The starting design was a 94-residue minibinder set against the copper chaperone PCu(A)C from Pseudomonadota.

Target sequence: MSIDIGRPWARFQDIGSREAAGFVTLTNKGQEADRLVKATSDIAEKTEIWGIKVVGAVARMHPCENGLNLPVDMAVELKPRGYHLFFQGLRKPLIRGQKIPVTLHFAKAAPHAIELEVEAEGLIGKDTLGQP

Starting design: DPDDDYEFLGSVTADVTVSKGRRLRLTLALFEDEYGYRLFIVYVTDLDDASGAETLHHYADDEDPDITVEDAPDGTTITFPLMGQPITLRLPKN

A model of the two together, with the target as the first chain:
């Protein structure tokens, strides 16, 4: 089982925040479907997978408790405004250019150790509350 | 922001064949916030996968460089990449 890792990166929400988001593109190059089950990292007290969940007629950000499906040969993008890794309780402030070690755990593939590169501070997704 | 709610505006379902003869069922769902920013959610099911597992892809019309959105009085058309090829879906207005 082989999972290709595309450009891993991260940013923190605000200066002084103890939260950050991580992004990566995952492409399952194996022969059968897989699932990203969880991510772990020593940088934070809690690391979760978050994404869009549709409930009735509303879409909102929600923890992905059952992980993410990774169909064969289809890129699944963790990027702003959608799927992302969510770090809560950062043990130290993040700085631009820092590498965050993360282990991705899959249902079938072996765990993958990756490094997210911290980019400049910026909002996670678009701030739709009063921001033109 | 945990308060980023988008409201549903409509959906369309289409079956497509992509490279290597792979058959996919796509459901495009359009959502919009109170400021008119739109989120296109594409649910993808591989019709040849007996599990029926679904993946979700998302595109924001003011942020994603890889999509084209064309608004017309009778509907909205989006072109987006999937598995390295462009896919075009149209959501008609009611």
């Amino acid at each position: 089982m082989s999972i290709d890792i595309g450009r891993p990166w991260a940013r923190f929400q605000d200066i002084g925040s103890r939260e950050a988001a991580g992004f990566v593109t995952l492409t399952n190059k194996g022969q059968e479907a897989d699932r990203l089950v969880k991510a772990t990292s020593d940088i934070a007290e809690k690391t979760e997978i978050w994404g869009i969940k549709v409930v009735g007629a509303v879409a909102r950000m929600h923890p992905c408790e059952n992980g993410l499906n990774l169909p064969v040969d289809m890129a699944v993008e963790l990027k702003p405004r959608g799927y992302h890794l969510f770090f809560q309780g950062l043990r130290k402030p993040l700085i631009r250019g820092q590498k965050i070690p993360v282990t991705l755990h899959f249902a079938k593939a072996a765990p993958h150790a990756i490094e997210l590169e911290v980019e400049a501070e910026g909002l996670i997704g678009k701030d739709t509350l009063g921001q033109p | 922001d945990p308060d980023d709610d988008y409201e549903f505006l409509g959906s369309v379902t289409a079956d497509v064949t992509v490279s290597k003869g792979r058959r996919l069922r796509l459901t495009l769902a359009l959502f919009e916030d109170e400021y008119g920013y739109r989120l296109f959610i594409v649910y993808v099911t591989d019709l040849d996968d007996a599990s029926g597992a679904e993946t979700l892809h998302h595109y924001a019309d003011d942020e994603d460089p890889d999509i084209t959105v064309e608004d017309a009085p009778d509907g909205t058309t989006i072109t987006f990449p999937l598995m390295g090829q462009p896919i075009t879906l149209r959501l008609p207005k009611n």

All structures and binding outcomes described here came from computation, and none was measured. Residues belong to the binder unless marked as the target's.

The binder's first strand paired with the target through backbone hydrogen bonds, Tyr6 to target Ala59 and Phe8 to target Ala57. Its fourth strand placed His58 among target Ile52, Lys79, Arg81 and Gly82. In the following loop, Asp62 and Glu63 formed salt bridges with target Arg81, and Asp64 with target Lys79. Leu24, Val44, His57, Leu82 and Met83 surrounded target Met74. This design served as the first reference, the best design so far, on which each step was built.

## Step 1: Positions 5 and 39

After p.Asp5Ala + p.Leu39Arg, predicted affinity for the target was about the same, and the reference stayed. Ala5 gave up the aspartate's contact with target Val58 and salt bridge with target Arg60. Position 39 left target Ile52 for the similarly charged target Arg81, and the backbone bonds of Tyr6 and Phe8 disappeared. The contacts did not explain why these losses cost so little.

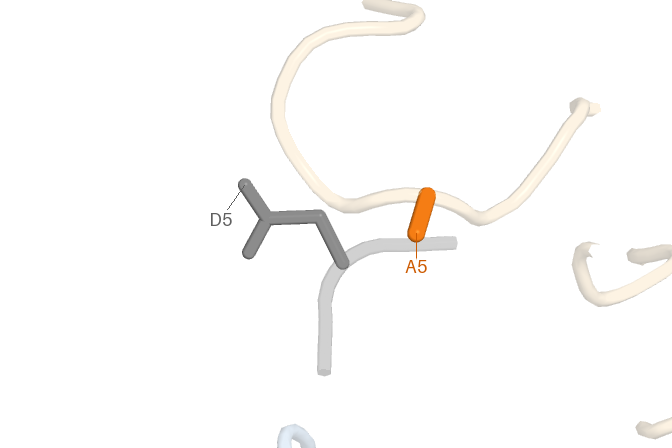
The p.Asp5Ala site, with the old binder laid onto the new pose, the old side chain gray and the new orange; target residues, blue in other close-ups, were too distant to draw. Dashes in these pictures mark polar contacts in a single prediction; the text goes by what most predictions agree on, which may be fewer bonds.

## Step 2: Positions 33 and 56

Under p.Asp33Thr + p.Leu56Pro, computed affinity went up, and both changes entered the reference. Position 33 had no lasting target partner before or after, and Pro56 lay against target Tyr83 as leucine had. Asp5 lost its contacts and Tyr6 its backbone bond, so the interface offered no clear reason for the gain, and neither change could be credited alone.

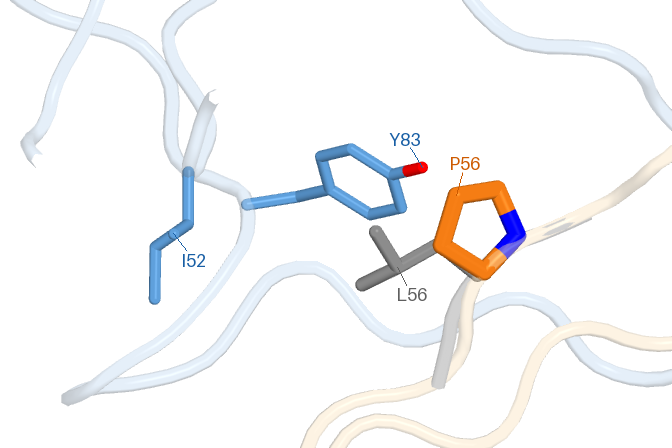
The p.Leu56Pro change beside target Ile52 and Tyr83.

## Step 3: Position 6

The p.Tyr6Val variant showed improved predicted binding and became the reference. Tyrosine had rested against target Ala59 and Leu129, whereas valine met target Ala57 and Val58 and made a backbone hydrogen bond with the former. Asp4 now bonded to the backbone of target Ala59. Valine is β-branched and favors extended strands, which probably helped this new pairing register.

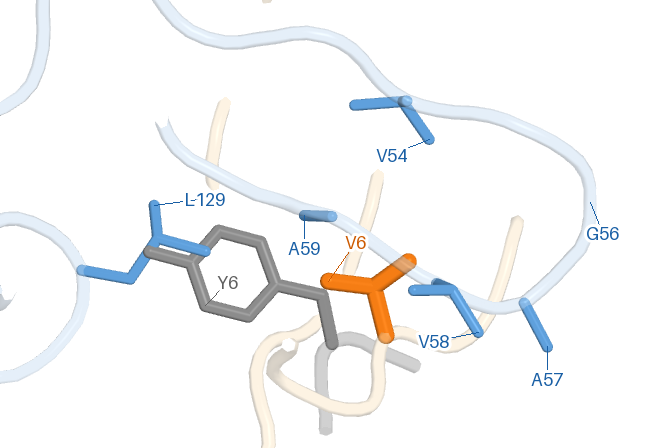
The p.Tyr6Val change with target Ala57, Val58, Ala59 and Leu129.

## Step 4: Position 37

Had p.Tyr37Thr been adopted, the target was expected to be held more weakly, so Tyr37 stayed. The tyrosine had lain against target Arg81 and Leu129, hydrogen bonding to the arginine and to the leucine's backbone. Threonine only grazed target Arg81, and Tyr35 lost target Leu129 and Gly130. A hydroxyl apparently could not do this job without the ring's reach and surface.

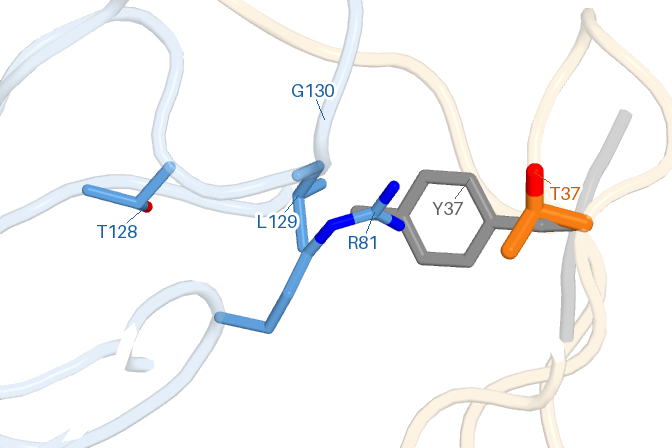
The p.Tyr37Thr change with target Arg81, Leu129 and Gly130.

## Step 5: Positions 59 and 63

After p.Tyr59Glu + p.Glu63Gln, modelled affinity was far lower, and both were dropped. Tyr59 had only skimmed target Glu77 and Lys79; Glu59 formed a salt bridge with that lysine but sat near the like-charged glutamate. Gln63 kept target Arg81 and lost target Pro132. The binder moved, and Asp4 lost its backbone bond. Charge repulsion was a plausible cause, though the changes were not separated.

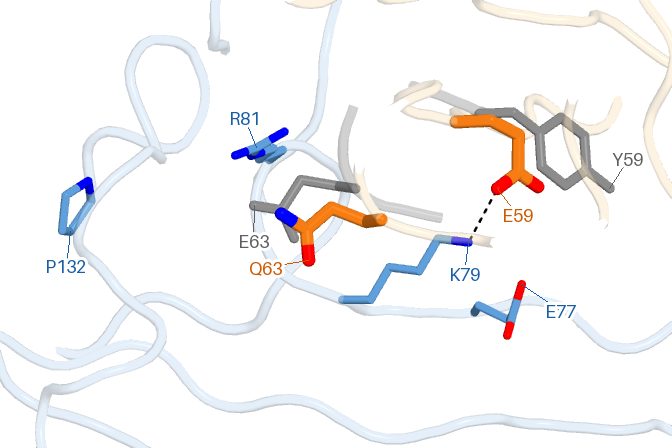
The p.Tyr59Glu + p.Glu63Gln changes with target Glu77, Lys79, Arg81 and Pro132.

## Step 6: Position 82

Under p.Leu82Met, predicted affinity held roughly steady, and the reference kept Leu82. Both side chains touched target Met74, suggesting that either hydrophobic residue suited this spot. Glu54 lost a backbone hydrogen bond to target Asn69 at no evident cost.

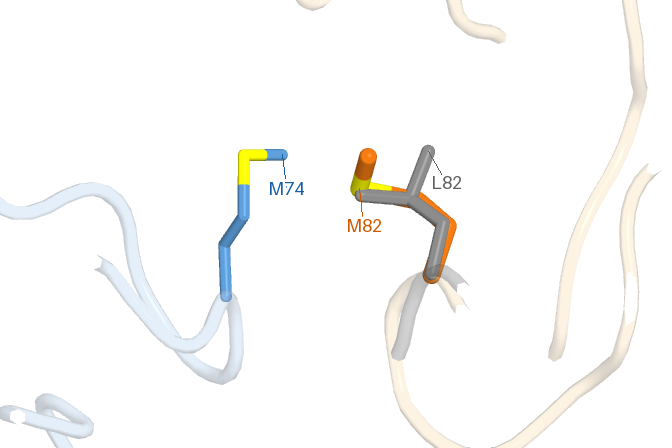
The p.Leu82Met change beside target Met74.

## Step 7: Positions 56 and 83

The p.Pro56Phe + p.Met83Asn variant showed reduced computed binding and was set aside. Phe56 kept target Tyr83, added a backbone hydrogen bond to it, and reached target Gly51 and Ile52. Asn83 still touched target Met74 and bonded to the backbone of target Asp73 and Ala75. However, His58 lost target Tyr83, Leu82 lost target Met74, and Asp64's salt bridge broke. The bulky ring may have displaced its neighbors, or asparagine may have suited the hydrophobic patch less well than methionine.

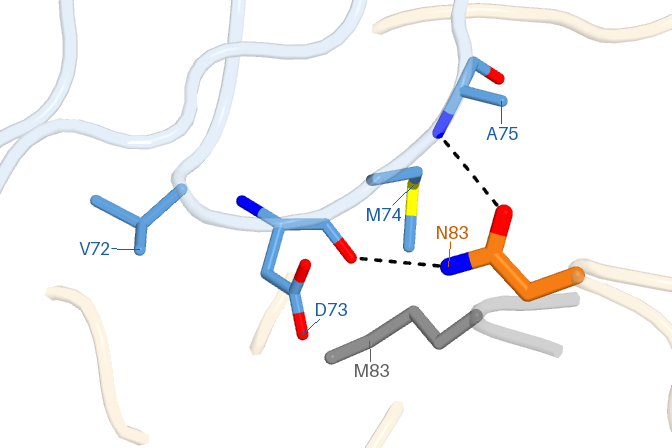
The p.Met83Asn change with target Val72, Asp73, Met74 and Ala75.

## Step 8: Positions 4 and 6

Had p.Asp4Glu + p.Val6Ile been adopted, the target was expected to be held about as tightly, and the reference stood. Glu4 preserved the backbone bond to target Ala59 and the contact with target Leu129. Ile6 kept valine's interactions and added target Val54 and Ala59. Backbone pairing seemed to matter more than extra side-chain surface.

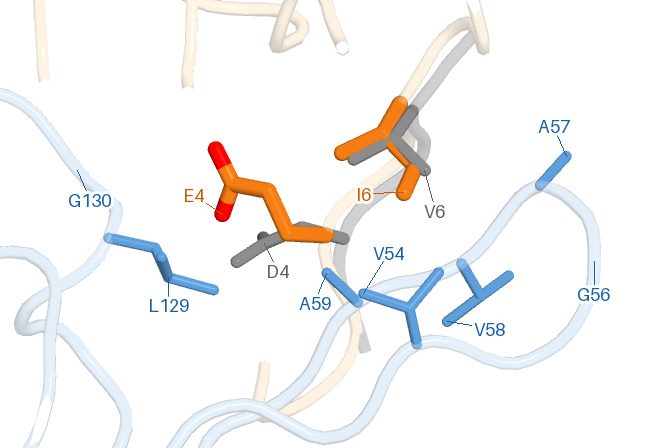
The p.Asp4Glu + p.Val6Ile changes with target Val54, Ala57, Val58, Ala59 and Leu129.

## Step 9: Positions 60 and 63

After p.Ala60Phe + p.Glu63Gln, predicted affinity was higher, and both joined the reference. Alanine had touched only target Arg81, while Phe60 covered target Lys79, Arg81 and Gly82. Gln63 exchanged contacts with target Arg81 and Pro132 for a hydrogen bond to the backbone of target Pro80. Aromatic rings sit well against long, positively charged side chains, which may have helped, but neither change was tested alone.

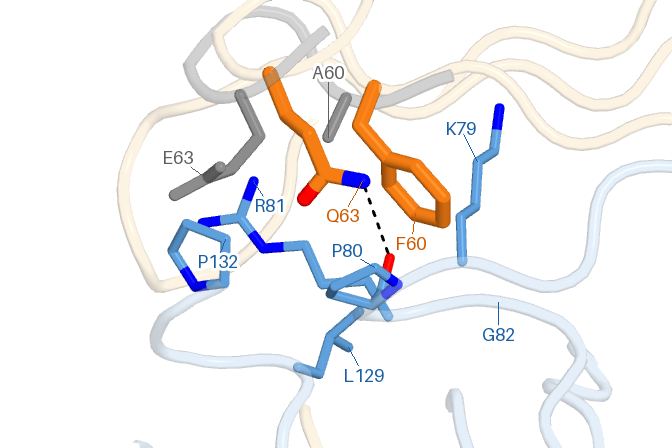
The p.Ala60Phe + p.Glu63Gln changes with target Lys79, Pro80, Arg81 and Gly82.

## Step 10: Positions 6 and 39

Under p.Val6Ile + p.Leu39Met, modelled affinity stayed about level, and neither was kept. Ile6 again added target Val54 and Ala59. Met39, like leucine, only brushed target Ile52 and Val54, with a further light touch on target Leu129. The longer side chain apparently found little to grip.

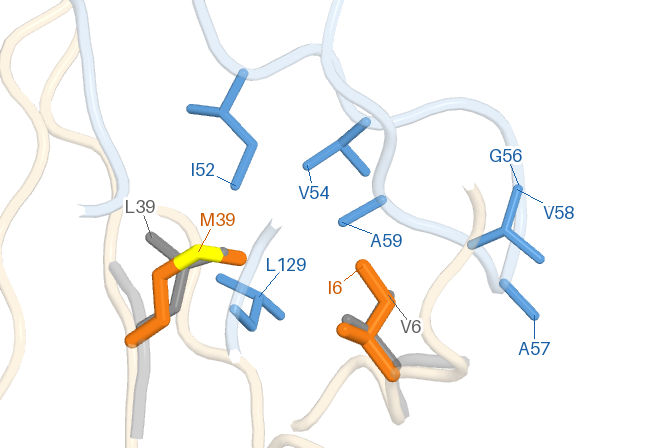
The p.Val6Ile + p.Leu39Met changes with target Ile52, Val54, Ala59 and Leu129.

## Step 11: Position 62

The p.Asp62Leu variant showed greatly reduced predicted binding, and Asp62 was retained. Its salt bridge with target Arg81 vanished, and leucine found no stable partner. Tyr37 also lost its close fit against target Arg81 and Leu129, and new hydrophobic contacts elsewhere did not compensate. The aspartate probably both balanced the arginine's charge and held it in place for neighboring residues.

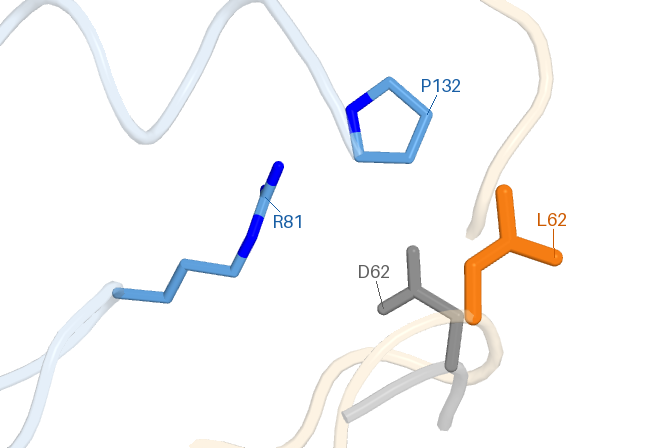
The p.Asp62Leu change with target Arg81 and Pro132.

## Step 12: Positions 3 and 50

Had p.Asp3Tyr + p.Ala50Asp been adopted, the predicted hold on the target would have been much the same, so the reference remained. Tyr3 kept target Val58 and leaned against target Arg60 in place of the salt bridge, perhaps an even trade. Position 50 engaged the target in neither form.

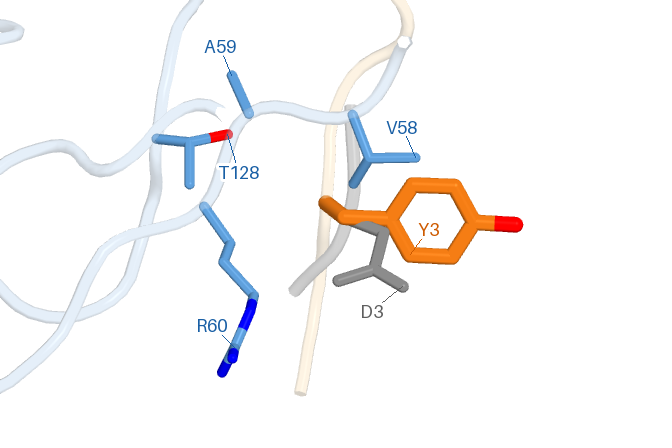
The p.Asp3Tyr change with target Val58, Ala59 and Arg60.

## Step 13: Position 67

After p.Ile67Val, computed affinity was essentially the same, and Ile67 stayed. Neither side chain made a persistent target contact from this loop, which likely explained the indifference.

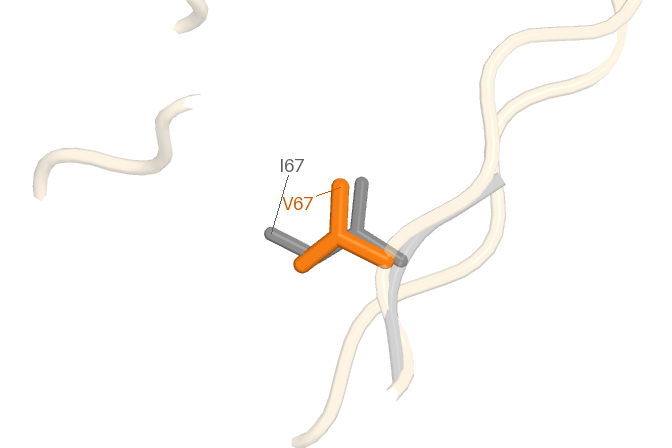
The p.Ile67Val change, with no target residue near enough to draw.

## Step 14: Positions 55 and 60

Under p.Thr55Leu + p.Phe60Glu, predicted affinity went down sharply, and both were discarded. Leu55 kept target Pro71 but lost target Asn69. Glu60 replaced the ring's broad contact with a salt bridge to target Lys79, close to the negative charge of target Glu77. The binder settled differently, and Val6 lost its strand pairing. Repulsion, as suspected in step 5, or loss of the ring could have been responsible, though Leu55 could not be cleared.

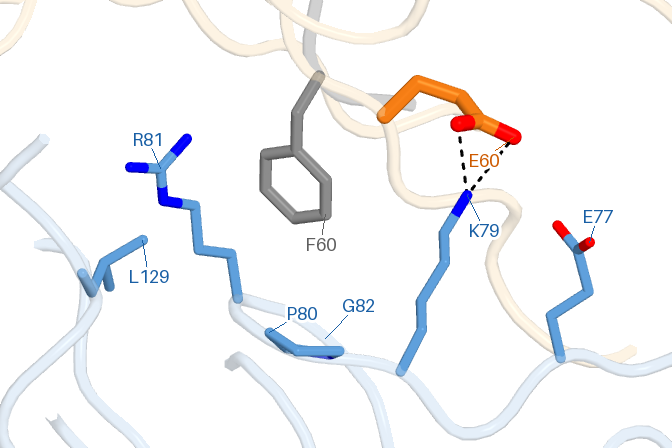
The p.Phe60Glu change with target Glu77, Lys79, Arg81 and Gly82.

## Step 15: Position 1

The p.Asp1Lys variant showed largely unchanged modelled binding and was not carried forward. Aspartate had scarcely reached target Asp127, whereas lysine lay against target Trp50, Met61 and Phe86. Chain ends are often mobile, which may be why these contacts brought no clear gain.

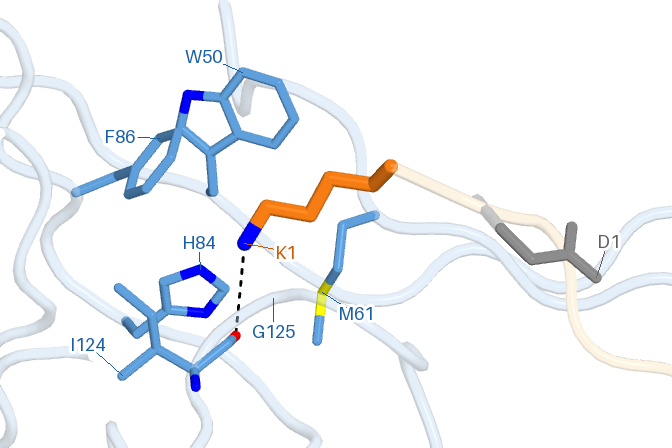
The p.Asp1Lys change with target Trp50, Met61 and Phe86, the old binder laid onto the new pose.

## Step 16: Position 3

Had p.Asp3Pro been adopted, the target was expected to be held about equally tightly, and Asp3 stayed. Proline touched target Val58 and Arg60 without the salt bridge, while Tyr37 switched its hydrogen bond from the backbone of target Leu129 to that of target Gly130. As in step 12, the charge at position 3 appeared dispensable.

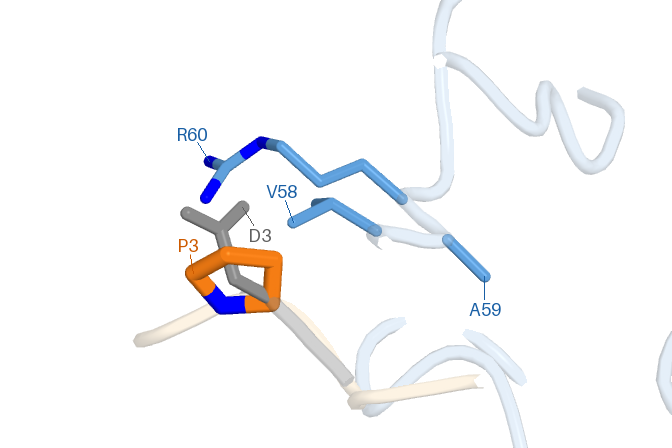
The p.Asp3Pro change with target Val58, Ala59 and Arg60.

## The resulting design

The best design was the reference from step 9, carrying p.Tyr6Val + p.Asp33Thr + p.Leu56Pro + p.Ala60Phe + p.Glu63Gln. It was predicted to bind far better than the start, with a confidently modelled interface.

Final sequence: DPDDDVEFLGSVTADVTVSKGRRLRLTLALFETEYGYRLFIVYVTDLDDASGAETPHHYFDDQDPDITVEDAPDGTTITFPLMGQPITLRLPKN

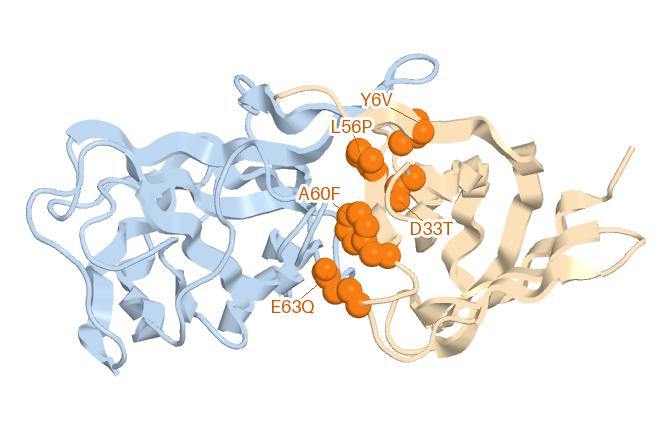
The whole final complex, with the target pale blue, the binder pale orange and side chains differing from the start as orange spheres.

The predictions favored a binder that surrounded target Lys79 and Arg81 with acidic and aromatic side chains. Single changes supported aspartate at 62 and tyrosine at 37, while Phe60 and Gln63 were supported only as a pair, as were Thr33 and Pro56. They also favored backbone pairing of positions 4 and 6 with target Ala59 and Ala57, with valine or isoleucine at 6. His58 against target Ile52 and Tyr83, Asp64 against target Lys79, and the hydrophobic Leu24, Val44 and Met83 around target Met74 also lined the interface, though none was tested alone.

Positions 1, 3, 67 and 82 tolerated the changes tried. The predictions argued against replacing Asp62 with a hydrophobic residue or shortening Tyr37 and, less certainly because the changes came in pairs, against combining Phe56 with Asn83 or placing glutamate at 59 or 60, near target Glu77.